# Side-chain variation in a minibinder against a Rhodococcus cysteine hydrolase

The starting design was a 64-residue minibinder that laid its second and fourth helices against a patch of helices and loops on a cysteine hydrolase from an unclassified Rhodococcus. All structures and binding effects described here were computed, and none was measured.

Target sequence: MKAEISAPIGALLLMDLQNCILSGISNSDELLSVAESLKITAHENTLETIYVRVAFDESDYRKVPAENKAFWPIAQNRALGSMSADSAIAERISPESGDQLIITKTRCSAFSGTHLLEHLRSHGLRLLLISGASTSGVVLSTSREAADLDFKVAVVSDACGDFDSKIHQTLVEDVLPLHLDVITANEVSRYVENYRDTLDLEGPPSSQLAPKEQTGPRS

Starting binder sequence: MTLEELLKDPEVQAFRKFFMEFMKKKGKGEPGEFEEFLKKQLEENPDISLSELFQSIFVYVASL

Co-folded model of the target and the binder:
Amino acid sequence: MKAEISAPIGALLLMDLQNCILSGISNSDELLSVAESLKITAHENTLETIYVRVAFDESDYRKVPAENKAFWPIAQNRALGSMSADSAIAERISPESGDQLIITKTRCSAFSGTHLLEHLRSHGLRLLLISGASTSGVVLSTSREAADLDFKVAVVSDACGDFDSKIHQTLVEDVLPLHLDVITANEVSRYVENYRDTLDLEGPPSSQLAPKEQTGPRS
Amino acid sequence: MTLEELLKDPEVQAFRKFFMEFMKKKGKGEPGEFEEFLKKQLEENPDISLSELFQSIFVYVASL
Repeated sequence: MKAEISAPIGALLLMDLQNCILSGISNSDELLSVAESLKITAHENTLETIYVRVAFDESDYRKVPAENKAFWPIAQNRALGSMSADSAIAERISPESGDQLIITKTRCSAFSGTHLLEHLRSHGLRLLLISGASTSGVVLSTSREAADLDFKVAVVSDACGDFDSKIHQTLVEDVLPLHLDVITANEVSRYVENYRDTLDLEGPPSSQLAPKEQTGPRS
Repeated sequence: MTLEELLKDPEVQAFRKFFMEFMKKKGKGEPGEFEEFLKKQLEENPDISLSELFQSIFVYVASL
């Protein structure tokens, strides 16, 4: 008897959980504990795990213009070097095999200058669970952009952290819920199950469908 | 925000720990060195956010 194999409907993004970034977050041990558990929960719910890291080589540094307030000082001082142990993904959360996708970026959003969008579309990944550091950096930029790209987005708030806990709280309580869902790690299994049920009853948004040759006339 | 207010902030104390641990690895880390750094940051940007402050610390230690 052939077992039915369910394709992933979404991905867990573990973003910028890197040694240097985590060192500035006062609750980073608790954050990492939640992220470890979240990896297991995502696997149990048939979600793909995608790692995101911010890291620079020399050619990357040279591409940062002075207009980029956040990254200009990083480039000028050669911070976040791709070969530095400080830029490594924290060992506790590191990829367990060579098969897992690692997106390396040089800006805030995981989409910026990367192949993340192409990967998500081509693999039919419609649900995004967002986790990482900082809440005001990669989490804010990526989650808002993902919502604008018509993905089903949930930020897993207890798997996110910031250098300023008041900013984190404001974002997850007051800002992000206007644009996407905010849940805790213990709500993930029900959240994913509910979304699967929705897909069985509704068609996907048109913007997430792969285009076909006969899609609409050329105006 | 004043120097005294920042030094009482638990998040700034985490920044101080990071700064001092890094400086010790470099054979540095004189008492008061973090406080002097923080004072200079406040003089340049009195409205500096905690996120901007950590970025400044991170950039500074990377330059050493």

On binder helix 2, Glu11 hydrogen-bonded to target Ser165, while Phe15 and Phe18 lay against target Gly24 and Ser23, respectively. On helix 4, Phe54 met target Gly24 and Phe163, and Phe58 rested on target Cys20, Ala79 and Leu80. Each subsequent design mutated the running best binder, initially this one, and was compared with it.

## Design 1: Glu11Lys/Phe58Asn

With Glu11Lys/Phe58Asn, the binder was predicted to bind worse, and the starting design was retained. The variant could not be placed reliably on the target. Losing the glutamate's hydrogen bonds to target Ser165 or the ring's hydrophobic packing could each have been responsible.

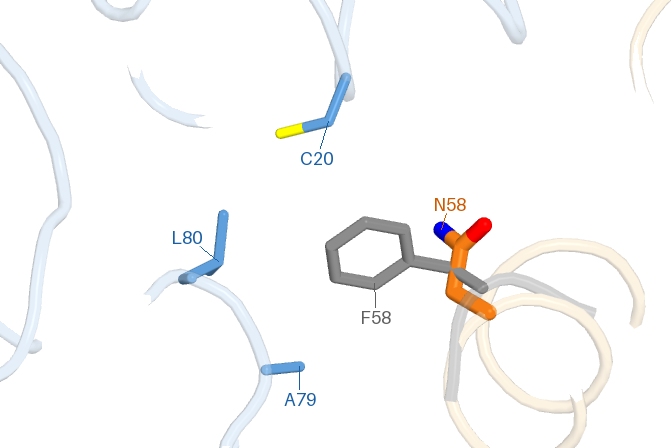
Phe58Asn, overlaid on the earlier pose, beside target Cys20, Ala79 and Leu80, with the old side chain gray, the new one orange and target residues blue. Throughout, dashed lines are the polar contacts of just the one model drawn; the text goes by what most predictions agree on, which may be fewer bonds.

## Design 2: Phe18Lys/Phe54Tyr

The Phe18Lys/Phe54Tyr mutations enhanced predicted affinity, giving a new running best. Whereas Phe18 had touched only target Ser23, Lys18 also lay along Ile25 and Ser26 and hydrogen-bonded to Ser28, a polar stretch plausibly suited to a long, amine-tipped chain. Binder Tyr54 kept target Phe163 but exchanged Gly24 for Asp164.

The pose also shifted. Binder Lys26 gained a salt bridge to target Asp86, binder Phe22 reached target Ser23, and binder Phe58 traded target Ala79 for Ile21, while binder Ala14 and Leu50 lost packing. Neither mutation could be credited alone.

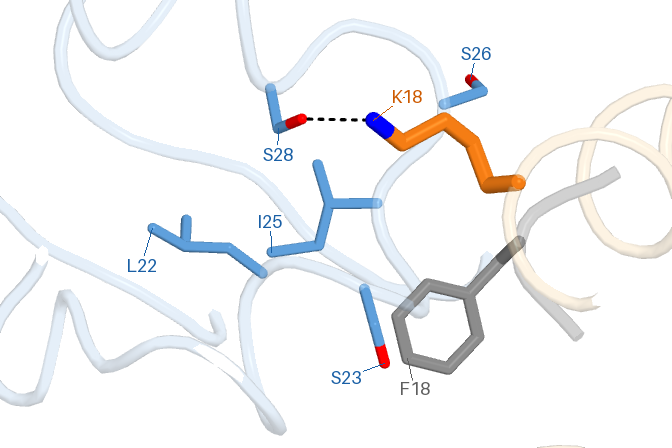
Phe18Lys, with the old binder overlaid on the new pose, beside target Ser23, Ile25, Ser26 and Ser28.

## Design 3: Lys18Thr/Lys26Gln/Ser63Trp

Engineering in Lys18Thr/Lys26Gln/Ser63Trp made the binder a far looser predicted partner. No dependable pose emerged, so the cause was uncertain. Threonine was probably too short to reach target Ser28, glutamine could not form a salt bridge with target Asp86, and tryptophan added bulk to the binder's tail near target Asn77 and Ala79.

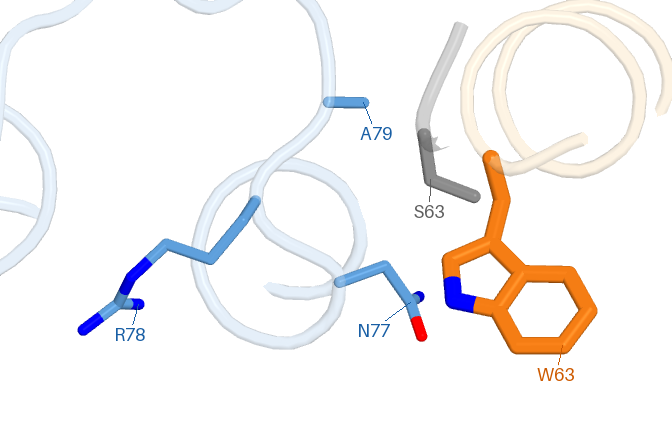
Ser63Trp beside target Asn77, Arg78 and Ala79.

## Design 4: Ala14Val/Phe22Leu/Ser63Arg

When Ala14Val/Phe22Leu/Ser63Arg was made, the binder was expected to bind far worse, and its placement became uncertain. On helix 2, Ala14 had only grazed target Ser26, but Phe22 had covered target Cys20, Ser23 and Asp86, which leucine might not span. Alternatively, a large residue at binder position 63 may have been costly both here and in design 3.

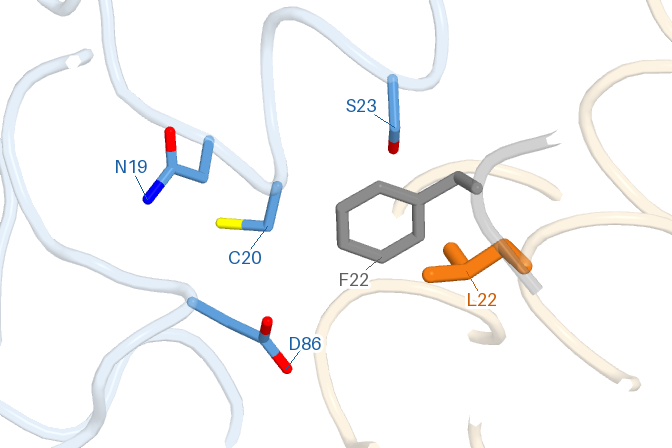
Phe22Leu beside target Asn19, Cys20, Ser23 and Asp86.

## Design 5: Glu11Phe/Gln55Leu

The Glu11Phe/Gln55Leu mutations greatly reduced predicted affinity and left no trustworthy model of the complex. Gln55, on binder helix 4, had merely brushed target Ala70 and Phe163. Phenylalanine's inability to replace the glutamate's hydrogen bonds to target Ser165 thus seemed the likelier cause, although the effects were not separated.

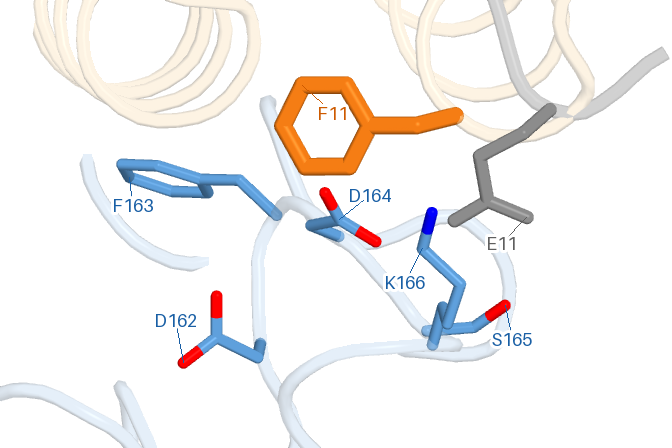
Glu11Phe, overlaid on the earlier pose, beside target Asp164 and Ser165.

## Design 6: Glu11Leu

With Glu11Leu alone, the target was predicted to find the binder a looser partner. Leucine still touched target Asp164 but lost the hydrogen bonds to the backbone and side chain of Ser165, and binder Phe22 slipped off target Ser23. Those bonds apparently outweighed any repulsion between the glutamate and target Asp164.

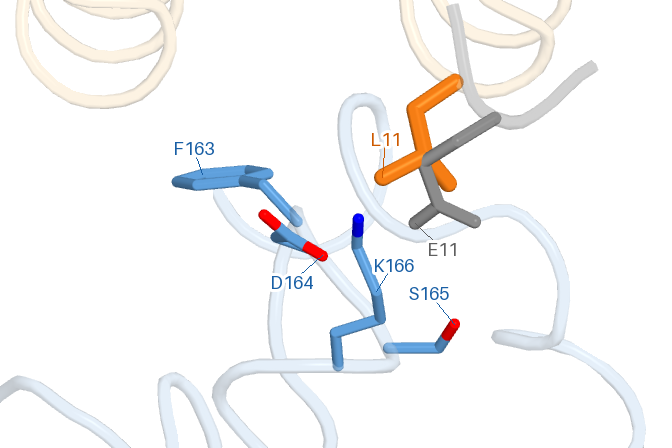
Glu11Leu beside target Phe163, Asp164, Ser165 and Lys166.

## Design 7: Glu52Gln/Phe58Tyr

Given Glu52Gln/Phe58Tyr, both on helix 4, the binder was computed to bind far worse, so design 2 remained the running best. Glutamine removed the charge that had paired with target Lys69, and tyrosine added a hydroxyl to a ring that had sat among nonpolar target Cys20, Ile21, Leu80 and Phe163. Burying an unpaired hydroxyl is generally costly, but without a credible pose neither explanation could be confirmed.

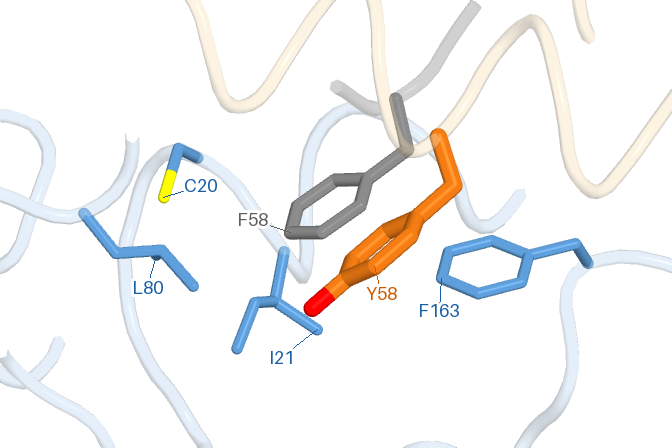
Phe58Tyr beside target Cys20, Ile21, Leu80 and Phe163.

## Design 8: Phe15Lys

The Phe15Lys mutation enhanced modelled affinity and was carried forward. The ring had rested against target Gly24 and Phe163, whereas lysine hydrogen-bonded to the backbone of both. Satisfying these polar groups appeared to be worth more than the aromatic packing, even though binder Val59 lost contact with target Ile74.

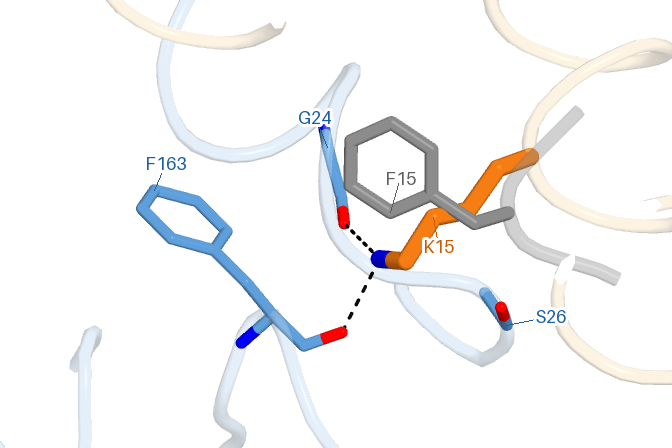
Phe15Lys beside target Gly24, Ser26 and Phe163.

## Design 9: Lys25Ala

Introducing Lys25Ala left the binder an essentially unchanged partner in the predictions, and the mutation was not kept. Neither side chain at this helix 2 position made lasting contact with the target, which probably explained the indifference.

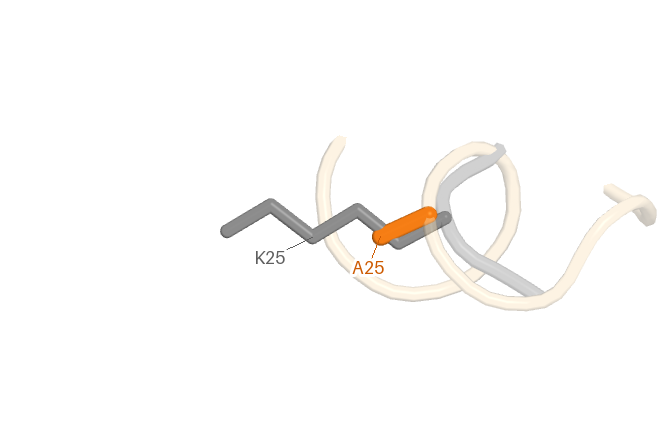
Lys25Ala, with no target residue near enough to be drawn.

## Design 10: Lys15His/Lys26His/Gln55Ile

With Lys15His/Lys26His/Gln55Ile, the binder was predicted to bind better, and it became the running best. Binder His15 lay against target Gly24 and Phe163 while keeping the hydrogen bond to the latter's backbone, and binder Ile55 also settled against that phenylalanine. Binder His26 replaced the salt bridge to target Asp86 with a hydrogen bond, and binder Glu52 lost its bridge to target Lys69. Closer packing around target Phe163 may have outweighed these losses, but no mutation was isolated.

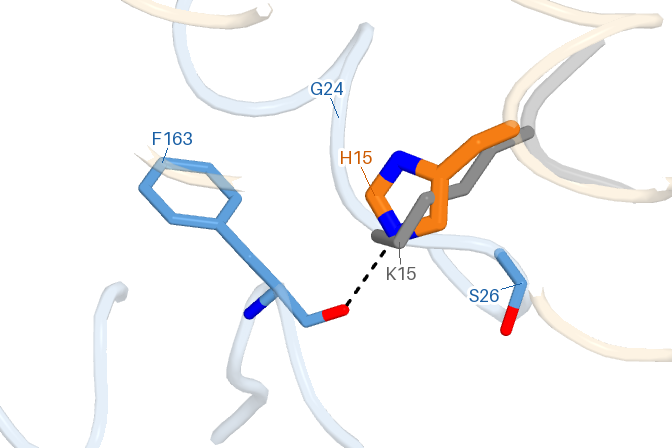
Lys15His beside target Gly24, Ser26 and Phe163.

## Design 11: His15Lys/Lys18His

The His15Lys/Lys18His mutations sharply reduced predicted affinity. Binder Lys15 again hydrogen-bonded to the backbone of target Gly24 and Phe163. Binder His18 touched target Ser23 and bonded to its backbone, but no longer reached Ile25, Ser26 or Ser28. Since Lys15 had served well in design 8, suspicion fell mainly on the shorter reach at position 18.

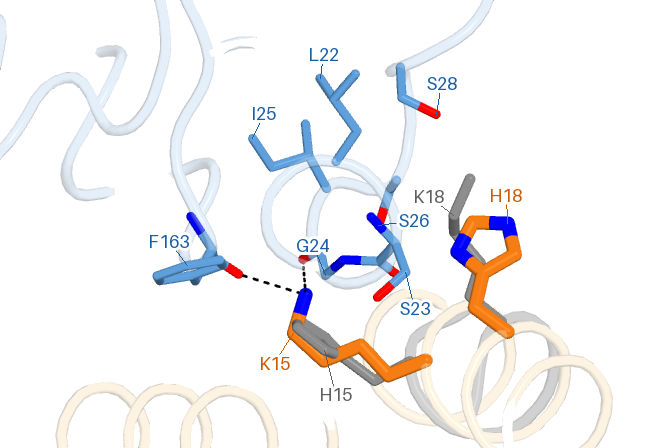
Lys18His and His15Lys beside target Ser23, Gly24, Ser28 and Phe163.

## Design 12: His15Lys/Lys18His/His26Lys

Building in His15Lys/Lys18His/His26Lys gave the target a far looser computed partner than design 10. Binder Lys26 restored the salt bridge to target Asp86, and binder Lys15 made its backbone hydrogen bonds. Binder His18 engaged target Ser23 and Ser26 but still missed Ile25 and Ser28, a loss that the salt bridge apparently could not offset.

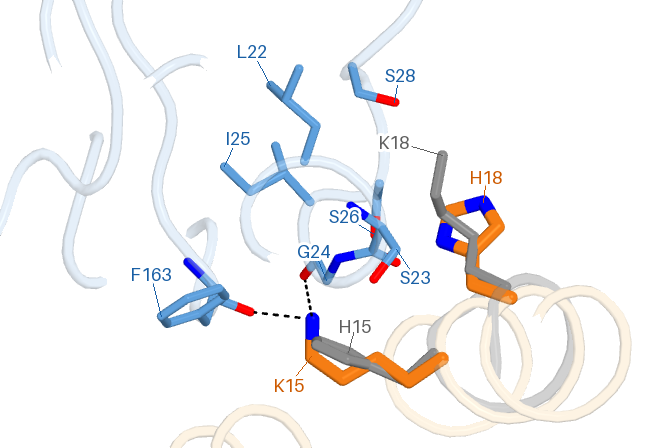
Lys18His and His15Lys beside target Ser23, Ile25, Ser26, Ser28 and Phe163.

## Design 13: Glu11Leu/Ala62Met

Once Glu11Leu/Ala62Met was made, the binder was expected to bind far worse, and no reliable pose was found. Ala62, on binder helix 4, had nestled against target Cys20, Ala79 and Leu80, close enough for a backbone-to-backbone hydrogen bond with Leu80. Glu11Leu alone had been unfavorable in design 6 but had preserved a pose, suggesting that crowding by methionine added to the damage.

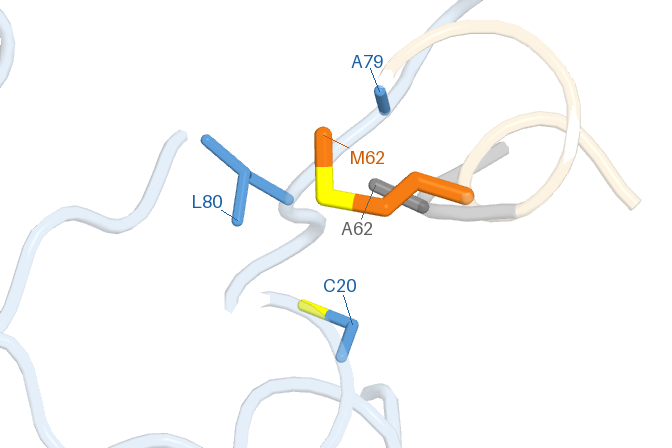
Ala62Met beside target Cys20, Ala79 and Leu80.

## Design 14: His26Lys/Leu64Pro

The His26Lys/Leu64Pro mutations raised predicted affinity and were both kept. Binder Lys26 lay against target Asp86 and regained the salt bridge, while the terminal proline met target Arg78, where leucine had only skimmed Asp86. Binder Phe22 gained target Asn19, and binder Ser63 left target Asn77 and Ala79. The charge pair, the rearranged tail or both could have accounted for the gain.

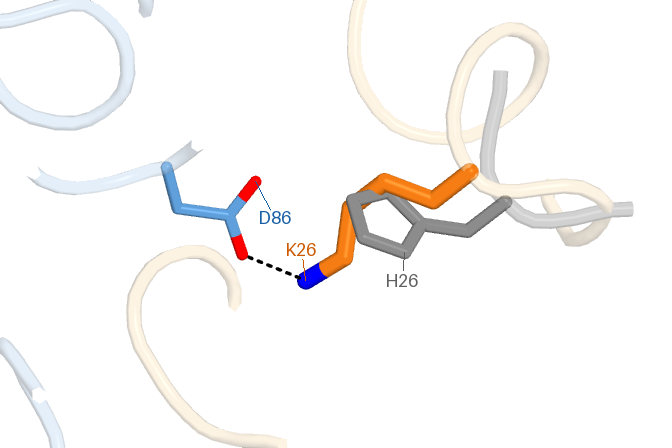
His26Lys beside target Asp86.

## Design 15: Phe22Asp/Ala62Ser

With Phe22Asp/Ala62Ser engineered in, the target was predicted to find the binder a looser partner. Aspartate exchanged the ring's broad packing for a hydrogen bond to target Ser23. Serine kept target Cys20 but lost Ala79 and the backbone bond to Leu80. Binder Ser63 regained target Asn77, but binder Lys18 lost target Ile25, Ser26 and Ser28, so part of the cost may have been indirect.

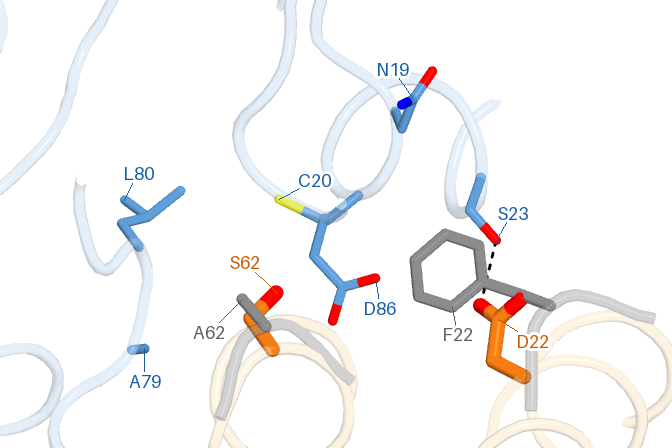
Ala62Ser and Phe22Asp beside target Cys20, Ser23, Ala79, Leu80 and Asp86.

## The overall best and the target's preferences

Design 14 was the overall best, with far better predicted binding than the start, from which it differed by Phe15His/Phe18Lys/Phe54Tyr/Gln55Ile/Leu64Pro. Its interface was modelled with confidence.

Final binder sequence: MTLEELLKDPEVQAHRKKFMEFMKKKGKGEPGEFEEFLKKQLEENPDISLSELYISIFVYVASP

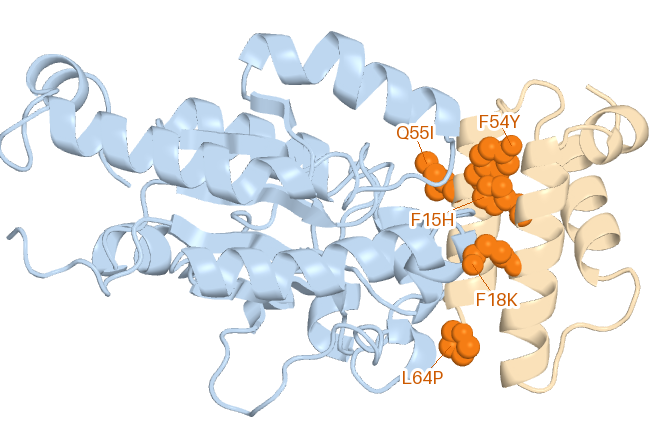
The final complex, with the target pale blue, the binder pale orange and side chains that differ from the start as orange spheres.

On binder helix 2, the predictions favored mostly polar side chains with specific partners: Glu11 for target Ser165, a long Lys18 reaching target Ser28, and Lys26 opposite target Asp86. Position 15 suited a hydrogen-bond donor to the backbone of target Phe163, with histidine adding packing, while position 22 suited a phenylalanine spread over target Asn19, Cys20 and Ser23.

On helix 4, they favored close packing: a nonpolar Phe58 among target Cys20, Ile21, Leu80 and Phe163, and a small Ala62 beside the backbone of target Leu80. Binder Tyr54, Ile55 and the terminal Pro64 were supported only in combination with other mutations, and position 25 appeared to matter little. The predictions argued against a hydrophobic residue at binder position 11 and, on the weaker evidence of combined mutations, against shortening residue 18, removing the ring at 22, adding polarity at 58 or enlarging 62 and 63.